The target is the addiction module toxin RelE from the Microgenomates group.

Target sequence: MYEIILSPLAVKRYKRIGTKEQPKADRKIESLSNNPFIGKALSGEYKGRFSLRAWPLRIIYTIDREAQTVTIITINYRGSVYKN

Starting nanobody, numbered sequentially along the chain: QVQLVESGGGSVQAGGSLRLSCAASGQTDSIGYMGWFRQAPGKEREGVAALSTFKDKTYYADSVKGRFTVSLDNAKNTVYLQMNSLKPEDTALYYCAATRSFLPKPLSAEQYKYWGQGTQVTVSA

A model of the two together, with the target as the first chain:
Amino acid sequence: MYEIILSPLAVKRYKRIGTKEQPKADRKIESLSNNPFIGKALSGEYKGRFSLRAWPLRIIYTIDREAQTVTIITINYRGSVYKN
Amino acid sequence: QVQLVESGGGSVQAGGSLRLSCAASGQTDSIGYMGWFRQAPGKEREGVAALSTFKDKTYYADSVKGRFTVSLDNAKNTVYLQMNSLKPEDTALYYCAATRSFLPKPLSAEQYKYWGQGTQVTVSA
Repeated sequence: MYEIILSPLAVKRYKRIGTKEQPKADRKIESLSNNPFIGKALSGEYKGRFSLRAWPLRIIYTIDREAQTVTIITINYRGSVYKN
Repeated sequence: QVQLVESGGGSVQAGGSLRLSCAASGQTDSIGYMGWFRQAPGKEREGVAALSTFKDKTYYADSVKGRFTVSLDNAKNTVYLQMNSLKPEDTALYYCAATRSFLPKPLSAEQYKYWGQGTQVTVSA
């Protein structure tokens, strides 16, 4: 199984998630320990990162196969980027 | 590396109170969970209480709910276990533990990477 680590940014964003959505995020993040490749691989400037949907949230993460770790980079509401 | 040092163990009569302390040092800004575990002679190590440093949430074994309180002093990087209404069955070696991992089961010992050496708690009838 993979160890799941939250980056400092992911911790900050997790604290901003509503109490209703935090359990949803937890379940999706937990699923990555069994299979971190269930997310969509990103391309271009985000190559090497993965995106996992947890509507209304999106979880961005990286995988280190050698260390057997998943690092959660950030967690955002899907529409938040487009509002600015 | 994270180092954990427990203190505050001792002997007390049933119904009494003790406060355990666990001072963390090293790379403590990477800790996501801290917890207390105990092991009585001839028994498996069991989770007692834990807290998340990022969820502001605490977790307790059913056997200690309402009697034990886990808390964190961020300024001192120290976690506490306040144990009230102690019973002889609380007698055990108490361990502090910490991990960087995001835990699905905060009271599950196998998910904790850093461990203290333990402090003895003995509750006499």

All structures and binding effects here are computed rather than measured, and may be mistaken.

Problem: The nanobody's Arg100, in CDR3, only grazes the target's Ile4 and Ile5. What happens with glycine in place of Arg100?

Solution: Predicted affinity decreases, and the starting design remains the running best. Gly100 makes no lasting contact with the target. Little direct contact is lost, so the cost may come from glycine loosening the loop.

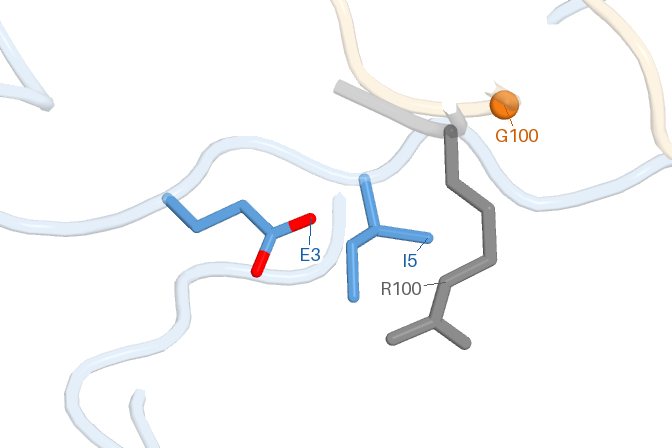
Glycine in place of Arg100 near target Glu3 and Ile5, with the old side chain gray, the new residue orange and the target's residues blue. Throughout, dashed lines are the polar contacts of just the one model drawn; the discussion ignores those that don't recur across predictions.

Problem: A candidate has lysine in place of Arg100 and leucine in place of Ser101, which rests against the target's Glu3. How does it rank?

Solution: It ranks higher, and both changes enter the running best. Lys100 forms a backbone-to-backbone hydrogen bond with target Leu6, while Leu101 covers Ile5 as well as Glu3. In CDR1, the binder's Asp29 and Ser30 now meet target Pro8. A closer, more hydrophobic fit along the target's strand probably helps, though neither change can be credited alone.

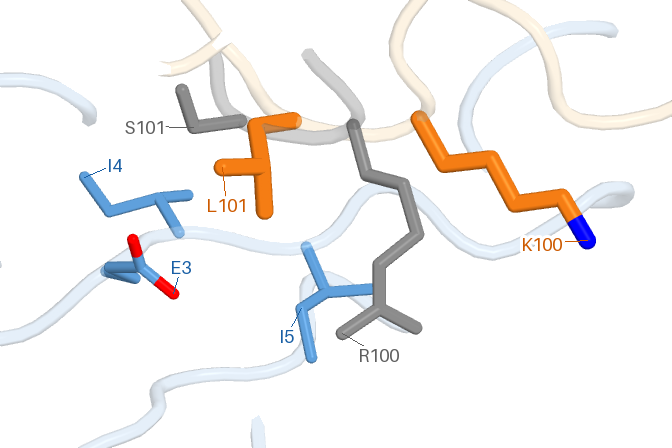
Lysine in place of Arg100 and leucine in place of Ser101, with target Glu3, Ile4 and Ile5.

Problem: Ser108 in CDR3 has no persistent contact with the target. Does asparagine in place of Ser108 matter?

Solution: The ranking is about the same, so serine stays. Asn108 is also out of contact, and exchanging small polar residues away from the interface would be expected to do little.

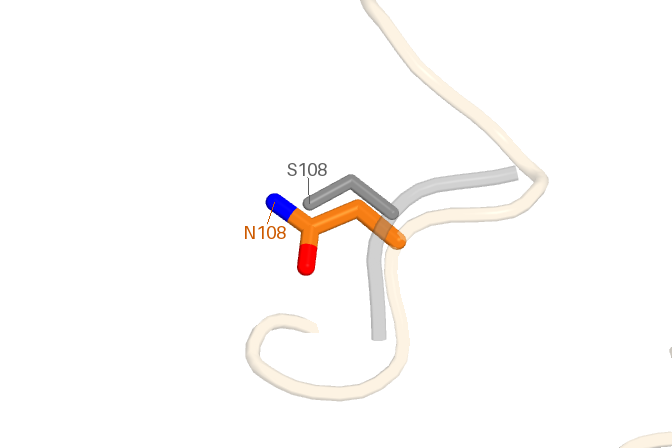
Asparagine in place of Ser108, with no target residue close enough to draw.

Problem: The binder's Asp29 lies against target Pro8, and Gln111 in CDR3 brushes target Glu3. What follows from arginine in place of Asp29 and tyrosine in place of Gln111?

Solution: The candidate is a far poorer predicted binder and is dropped. It cannot be placed reliably on the target. Arginine reverses a charge near the target's lysine- and arginine-rich helix, which might be unfavorable, but the bulky tyrosine could also be responsible.

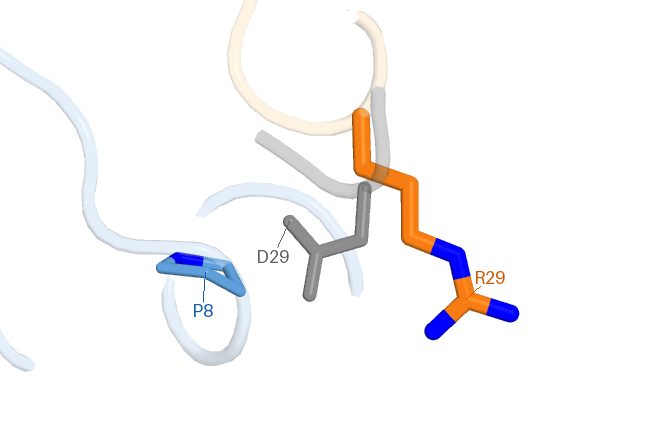
Arginine in place of Asp29, with target Pro8.

Problem: Phe54 in CDR2 sits against the target's Leu6, Val11, Tyr14 and Lys15, and Lys113 in CDR3 forms a salt bridge with target Glu3. How does valine in place of Phe54 fare together with glutamine in place of Lys113?

Solution: Predicted affinity decreases sharply, and neither change is kept. Val54 reaches only Val11 and Tyr14, and Gln113 holds no contact. The binder's Thr53 gains a backbone hydrogen bond to target Lys15, but Lys100 loses its bond to Leu6 and Leu101 leaves Ile5. Reduced hydrophobic cover and the missing charge pair may both contribute.

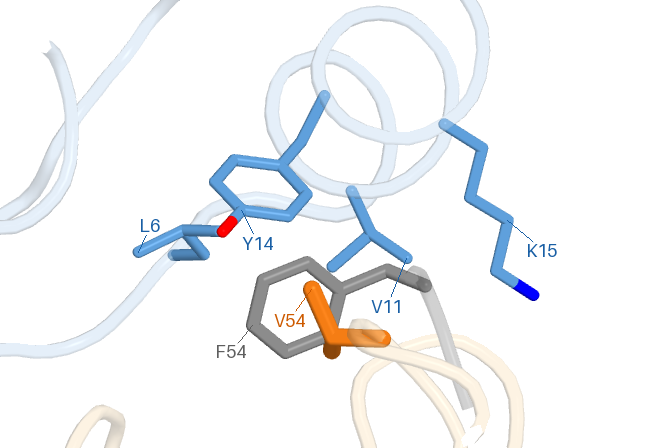
Valine in place of Phe54, with target Leu6, Val11, Tyr14 and Lys15.

Problem: Phe102 in CDR3 makes a backbone-to-backbone hydrogen bond with target Ile4 and nestles among Ile4, Leu6, Asp26, Ile29 and Glu30. What does aspartate in place of Phe102 do?

Solution: The calculation strongly disfavors it, finding no dependable binding pose, so phenylalanine stays. Aspartate would probably leave the hydrophobic pocket between strand and helix unfilled while bringing a negative charge close to the target's Asp26 and Glu30.

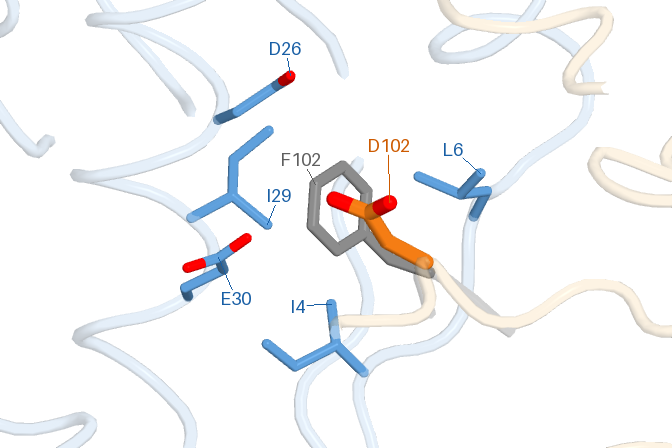
Aspartate in place of Phe102, laid onto the earlier design's pose, with target Ile4, Leu6, Asp26, Ile29 and Glu30.

Problem: The binder's Ser30 touches target Pro8. What is the effect of glycine in place of Ser30?

Solution: This is a better predicted binder and becomes the running best. Gly30 only skims the target's Leu6, Pro8 and Val11, so the contacts do not readily explain the gain. Perhaps removing the side chain lets CDR1 settle more comfortably against this nonpolar surface.

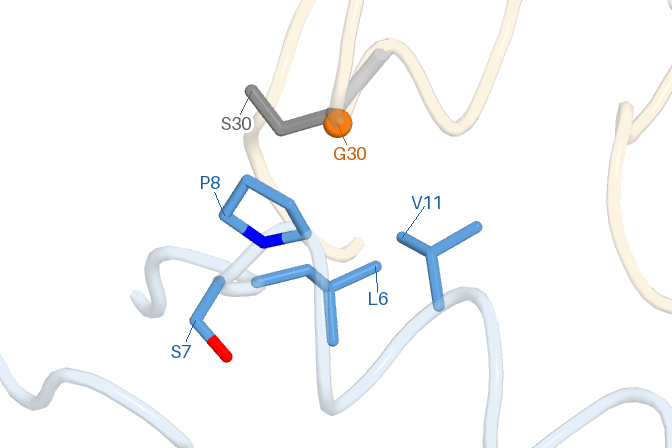
Glycine in place of Ser30, with target Leu6, Ser7, Pro8 and Val11.

Problem: Leu101 covers target Glu3 and Ile5, and Phe102 fills the pocket beside Ile4. How does a candidate rank with phenylalanine in place of Leu101 and tyrosine in place of Phe102?

Solution: It ranks far lower and is set aside. Both residues keep their predecessors' contacts, and Tyr102 adds hydrogen bonds to target Asp26 and Glu30, but the binder's Lys113 loses its salt bridge with Glu3. The larger Phe101 might disturb that pairing, or the tyrosine hydroxyl might be costly to bury; the two effects cannot be separated here.

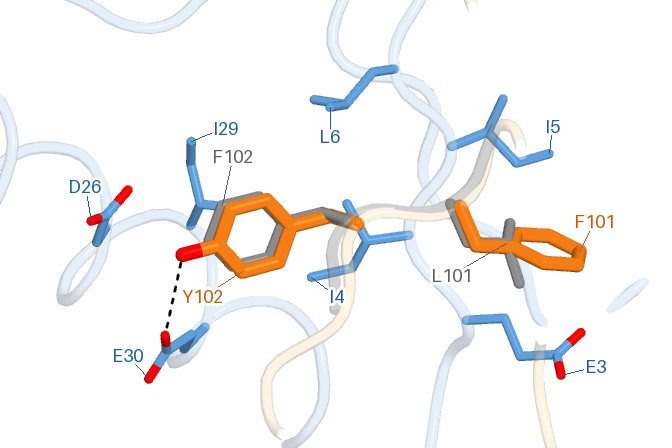
Phenylalanine in place of Leu101 and tyrosine in place of Phe102, with target Glu3, Ile4, Ile5, Leu6, Asp26, Ile29 and Glu30.

Problem: Lys55 in CDR2 lies along target Tyr14 and forms a salt bridge with Asp26, while Lys100 bonds to the backbone of Leu6. What comes of tryptophan in place of Lys55 and valine in place of Lys100?

Solution: A large decrease in predicted affinity leaves the running best unchanged. The bound arrangement is too uncertain to read contacts from. Tryptophan cannot form the salt bridge, which is a plausible cause, although valine may share the blame.

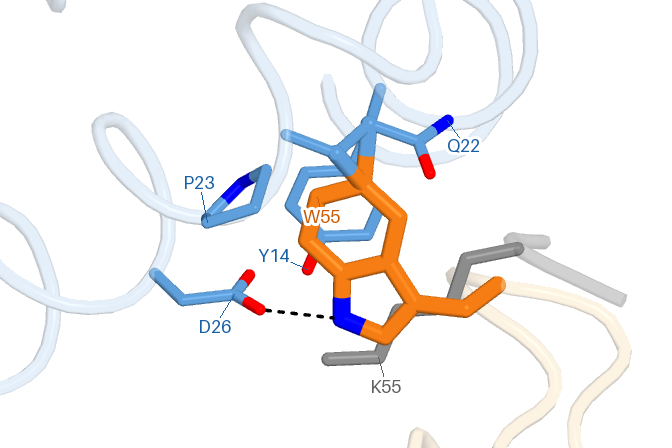
Tryptophan in place of Lys55, with target Tyr14, Gln22, Pro23 and Asp26.

Problem: Lys100 and Phe102 pair their backbones with target Leu6 and Ile4, respectively. Is isoleucine in place of Lys100, with tyrosine in place of Phe102, favored?

Solution: The pair is disfavored by the calculation and is not carried forward. Ile100 keeps the backbone bond and adds contact with target Ile5. Tyr102 keeps the pocket contacts and again hydrogen-bonds to Asp26 and Glu30. The added contacts do not account for a decline. Tyrosine is common to two lower-ranked candidates, suggesting that its hydroxyl suits the pocket poorly, but it is never tested alone.

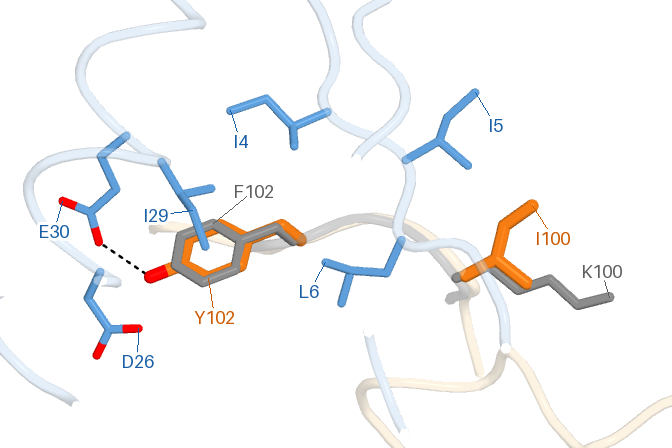
Isoleucine in place of Lys100 and tyrosine in place of Phe102, with target Ile4, Ile5, Leu6, Asp26, Ile29 and Glu30.

Problem: The binder's Lys55 contacts both target Tyr14 and Asp26. What happens with tyrosine in place of Lys55 as the only change?

Solution: The candidate ranks much lower, with no trustworthy pose, and lysine is retained. This time the loss belongs to position 55 alone. Lysine probably fits because its slender chain can lie on Tyr14 while its charged tip reaches Asp26, a combination that a neutral ring cannot offer.

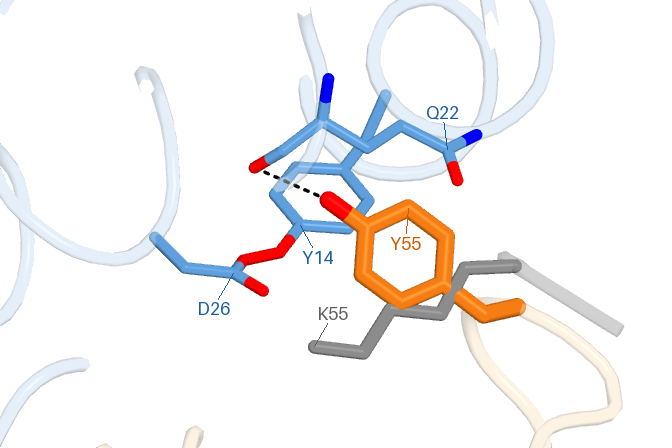
Tyrosine in place of Lys55, with target Tyr14, Gln22 and Asp26.

Problem: The binder's Gln111 makes only glancing contact with target Glu3. How does lysine in place of Gln111 affect the prediction?

Solution: Predicted affinity is essentially unchanged, so glutamine stays. Lys111 forms a salt bridge with Glu3, while the binder's Phe54 loses contact with target Lys15. Glu3 already has a partner in Lys113, so a second exposed charge pair may add little.

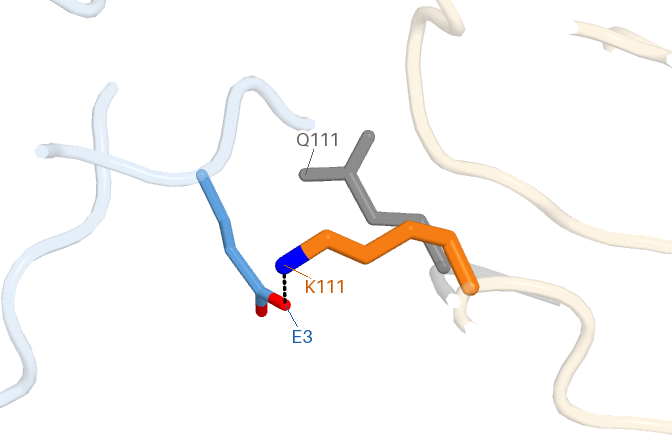
Lysine in place of Gln111, with target Glu3.

Problem: In CDR1, Asp29 rests on target Pro8, and Gly30 lightly touches Leu6, Pro8 and Val11. What results from glycine in place of Asp29 and tryptophan in place of Gly30?

Solution: The result is a much poorer predicted binder, and both changes are discarded. Trp30 presses against Leu6 and Val11, but Gly29 loses its hold on the target. The binder's Phe54 leaves Lys15, Lys100 loses its backbone bond to Leu6, and Leu101 leaves Ile5. The large ring may wedge CDR3 away from the strand, though removing the aspartate could also matter.

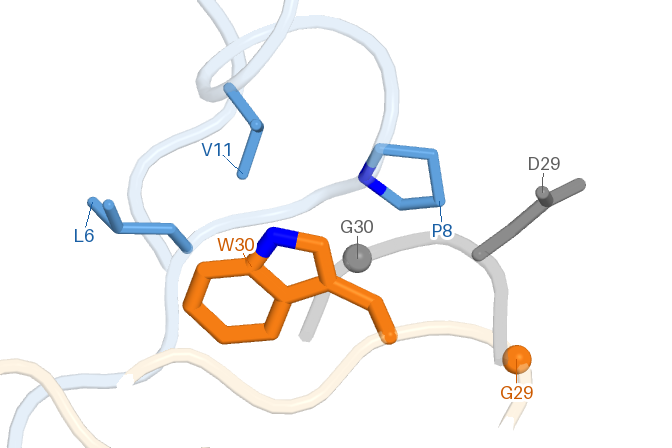
Glycine in place of Asp29 and tryptophan in place of Gly30, with target Leu6, Pro8 and Val11.

Problem: The binder's Asp29 contacts target Pro8. How does glutamate in place of Asp29 compare?

Solution: The two rank about level, and the running best keeps aspartate. Glu29 preserves both the negative charge and the contact with Pro8, so the site apparently has room for the extra length without rewarding it.

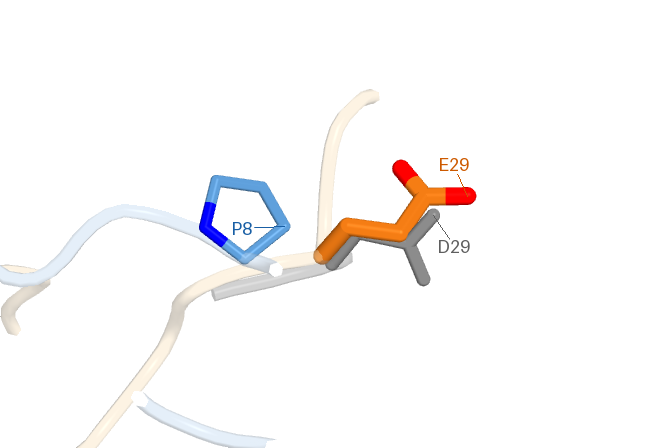
Glutamate in place of Asp29, with target Pro8.

Problem: Pro104 in CDR3 leans on the target's Glu30. What does lysine in place of Pro104 bring?

Solution: Predicted affinity increases, and Lys104 joins the running best. It lies against Glu30 as proline did, with no salt bridge evident. The contacts leave the gain unexplained, but a positive charge near this acidic residue, or a less constrained backbone, could help.

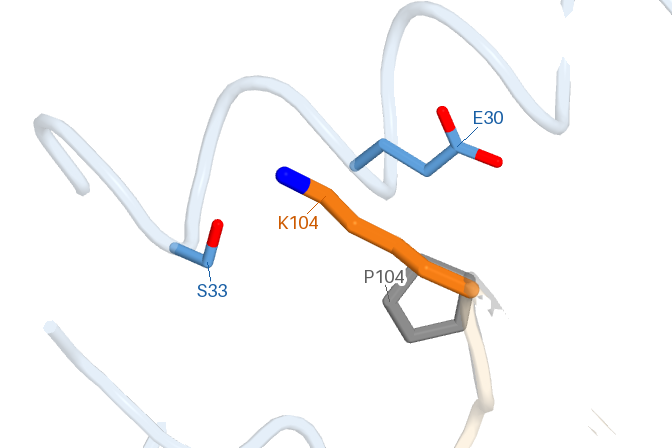
Lysine in place of Pro104, with target Glu30 and Ser33.

Problem: Thr53 in CDR2 just reaches target Val11 and Lys15, and Lys55 engages Tyr14 and Asp26. How does aspartate in place of Thr53 fare with asparagine in place of Lys55?

Solution: The calculation heavily disfavors the candidate, and the running best stands. Asp53 only brushes Lys15, and Asn55 keeps Tyr14 but lacks the salt bridge. The binder's Phe102 gains contact with Tyr14 and loses Glu30, Asp29 leaves Pro8, and Lys100 loses its bond to Leu6. Asp53 may contribute, but every replacement of Lys55 accompanies a large decline, pointing to the missing positive charge.

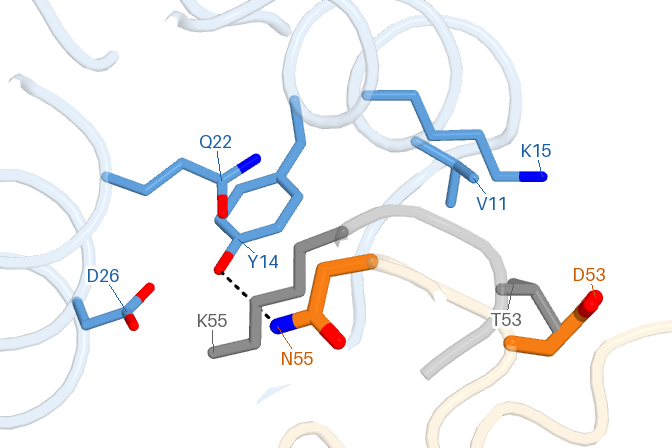
Aspartate in place of Thr53 and asparagine in place of Lys55, with target Val11, Tyr14, Lys15, Gln22 and Asp26.

The best design overall carries Gly30, Lys100, Leu101 and Lys104. It ranks far higher than the starting nanobody, and its interface is predicted with confidence.

Final sequence: QVQLVESGGGSVQAGGSLRLSCAASGQTDGIGYMGWFRQAPGKEREGVAALSTFKDKTYYADSVKGRFTVSLDNAKNTVYLQMNSLKPEDTALYYCAATKLFLKKPLSAEQYKYWGQGTQVTVSA

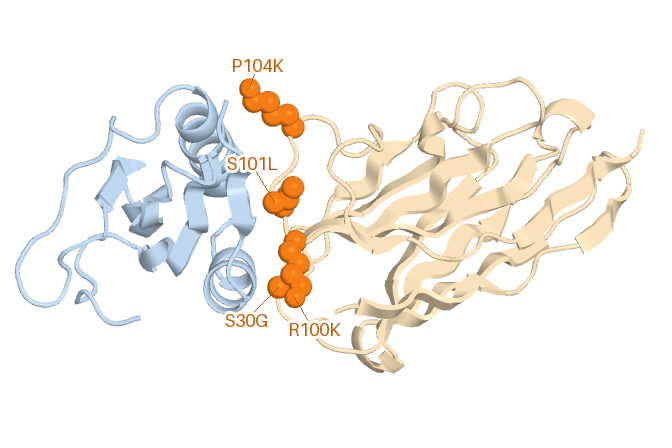
The whole final complex, with the target pale blue, the binder pale orange and the side chains that differ from the start as orange spheres.

For this target, the predictions favor a CDR3 that pairs with the exposed strand, through backbone hydrogen bonds from binder positions 100 and 102 to target Leu6 and Ile4. Lysine at 100 with leucine at 101, covering Ile5, is the preferred combination among those tried. Phenylalanine at 102 fills the pocket formed by target Ile4, Leu6 and Ile29, and the favored designs keep another phenylalanine at 54 over Leu6, Val11 and Tyr14.

Around this hydrophobic core, the predictions favor lysines facing the target's acidic residues: binder 55 toward Asp26, 104 toward Glu30 and, less certainly, 113 toward Glu3. In CDR1 they prefer glycine at 30 and accept either acidic residue at 29, beside target Pro8. Asparagine at 108 and lysine at 111 make little difference.

The clearest things to avoid are aspartate at 102 and loss of the lysine at 55. Tyrosine at 102, tryptophan at 30 and valine at 54 are also suspect, though each appears only alongside another change. Extra hydrogen bonds or salt bridges do not by themselves ensure higher predicted affinity.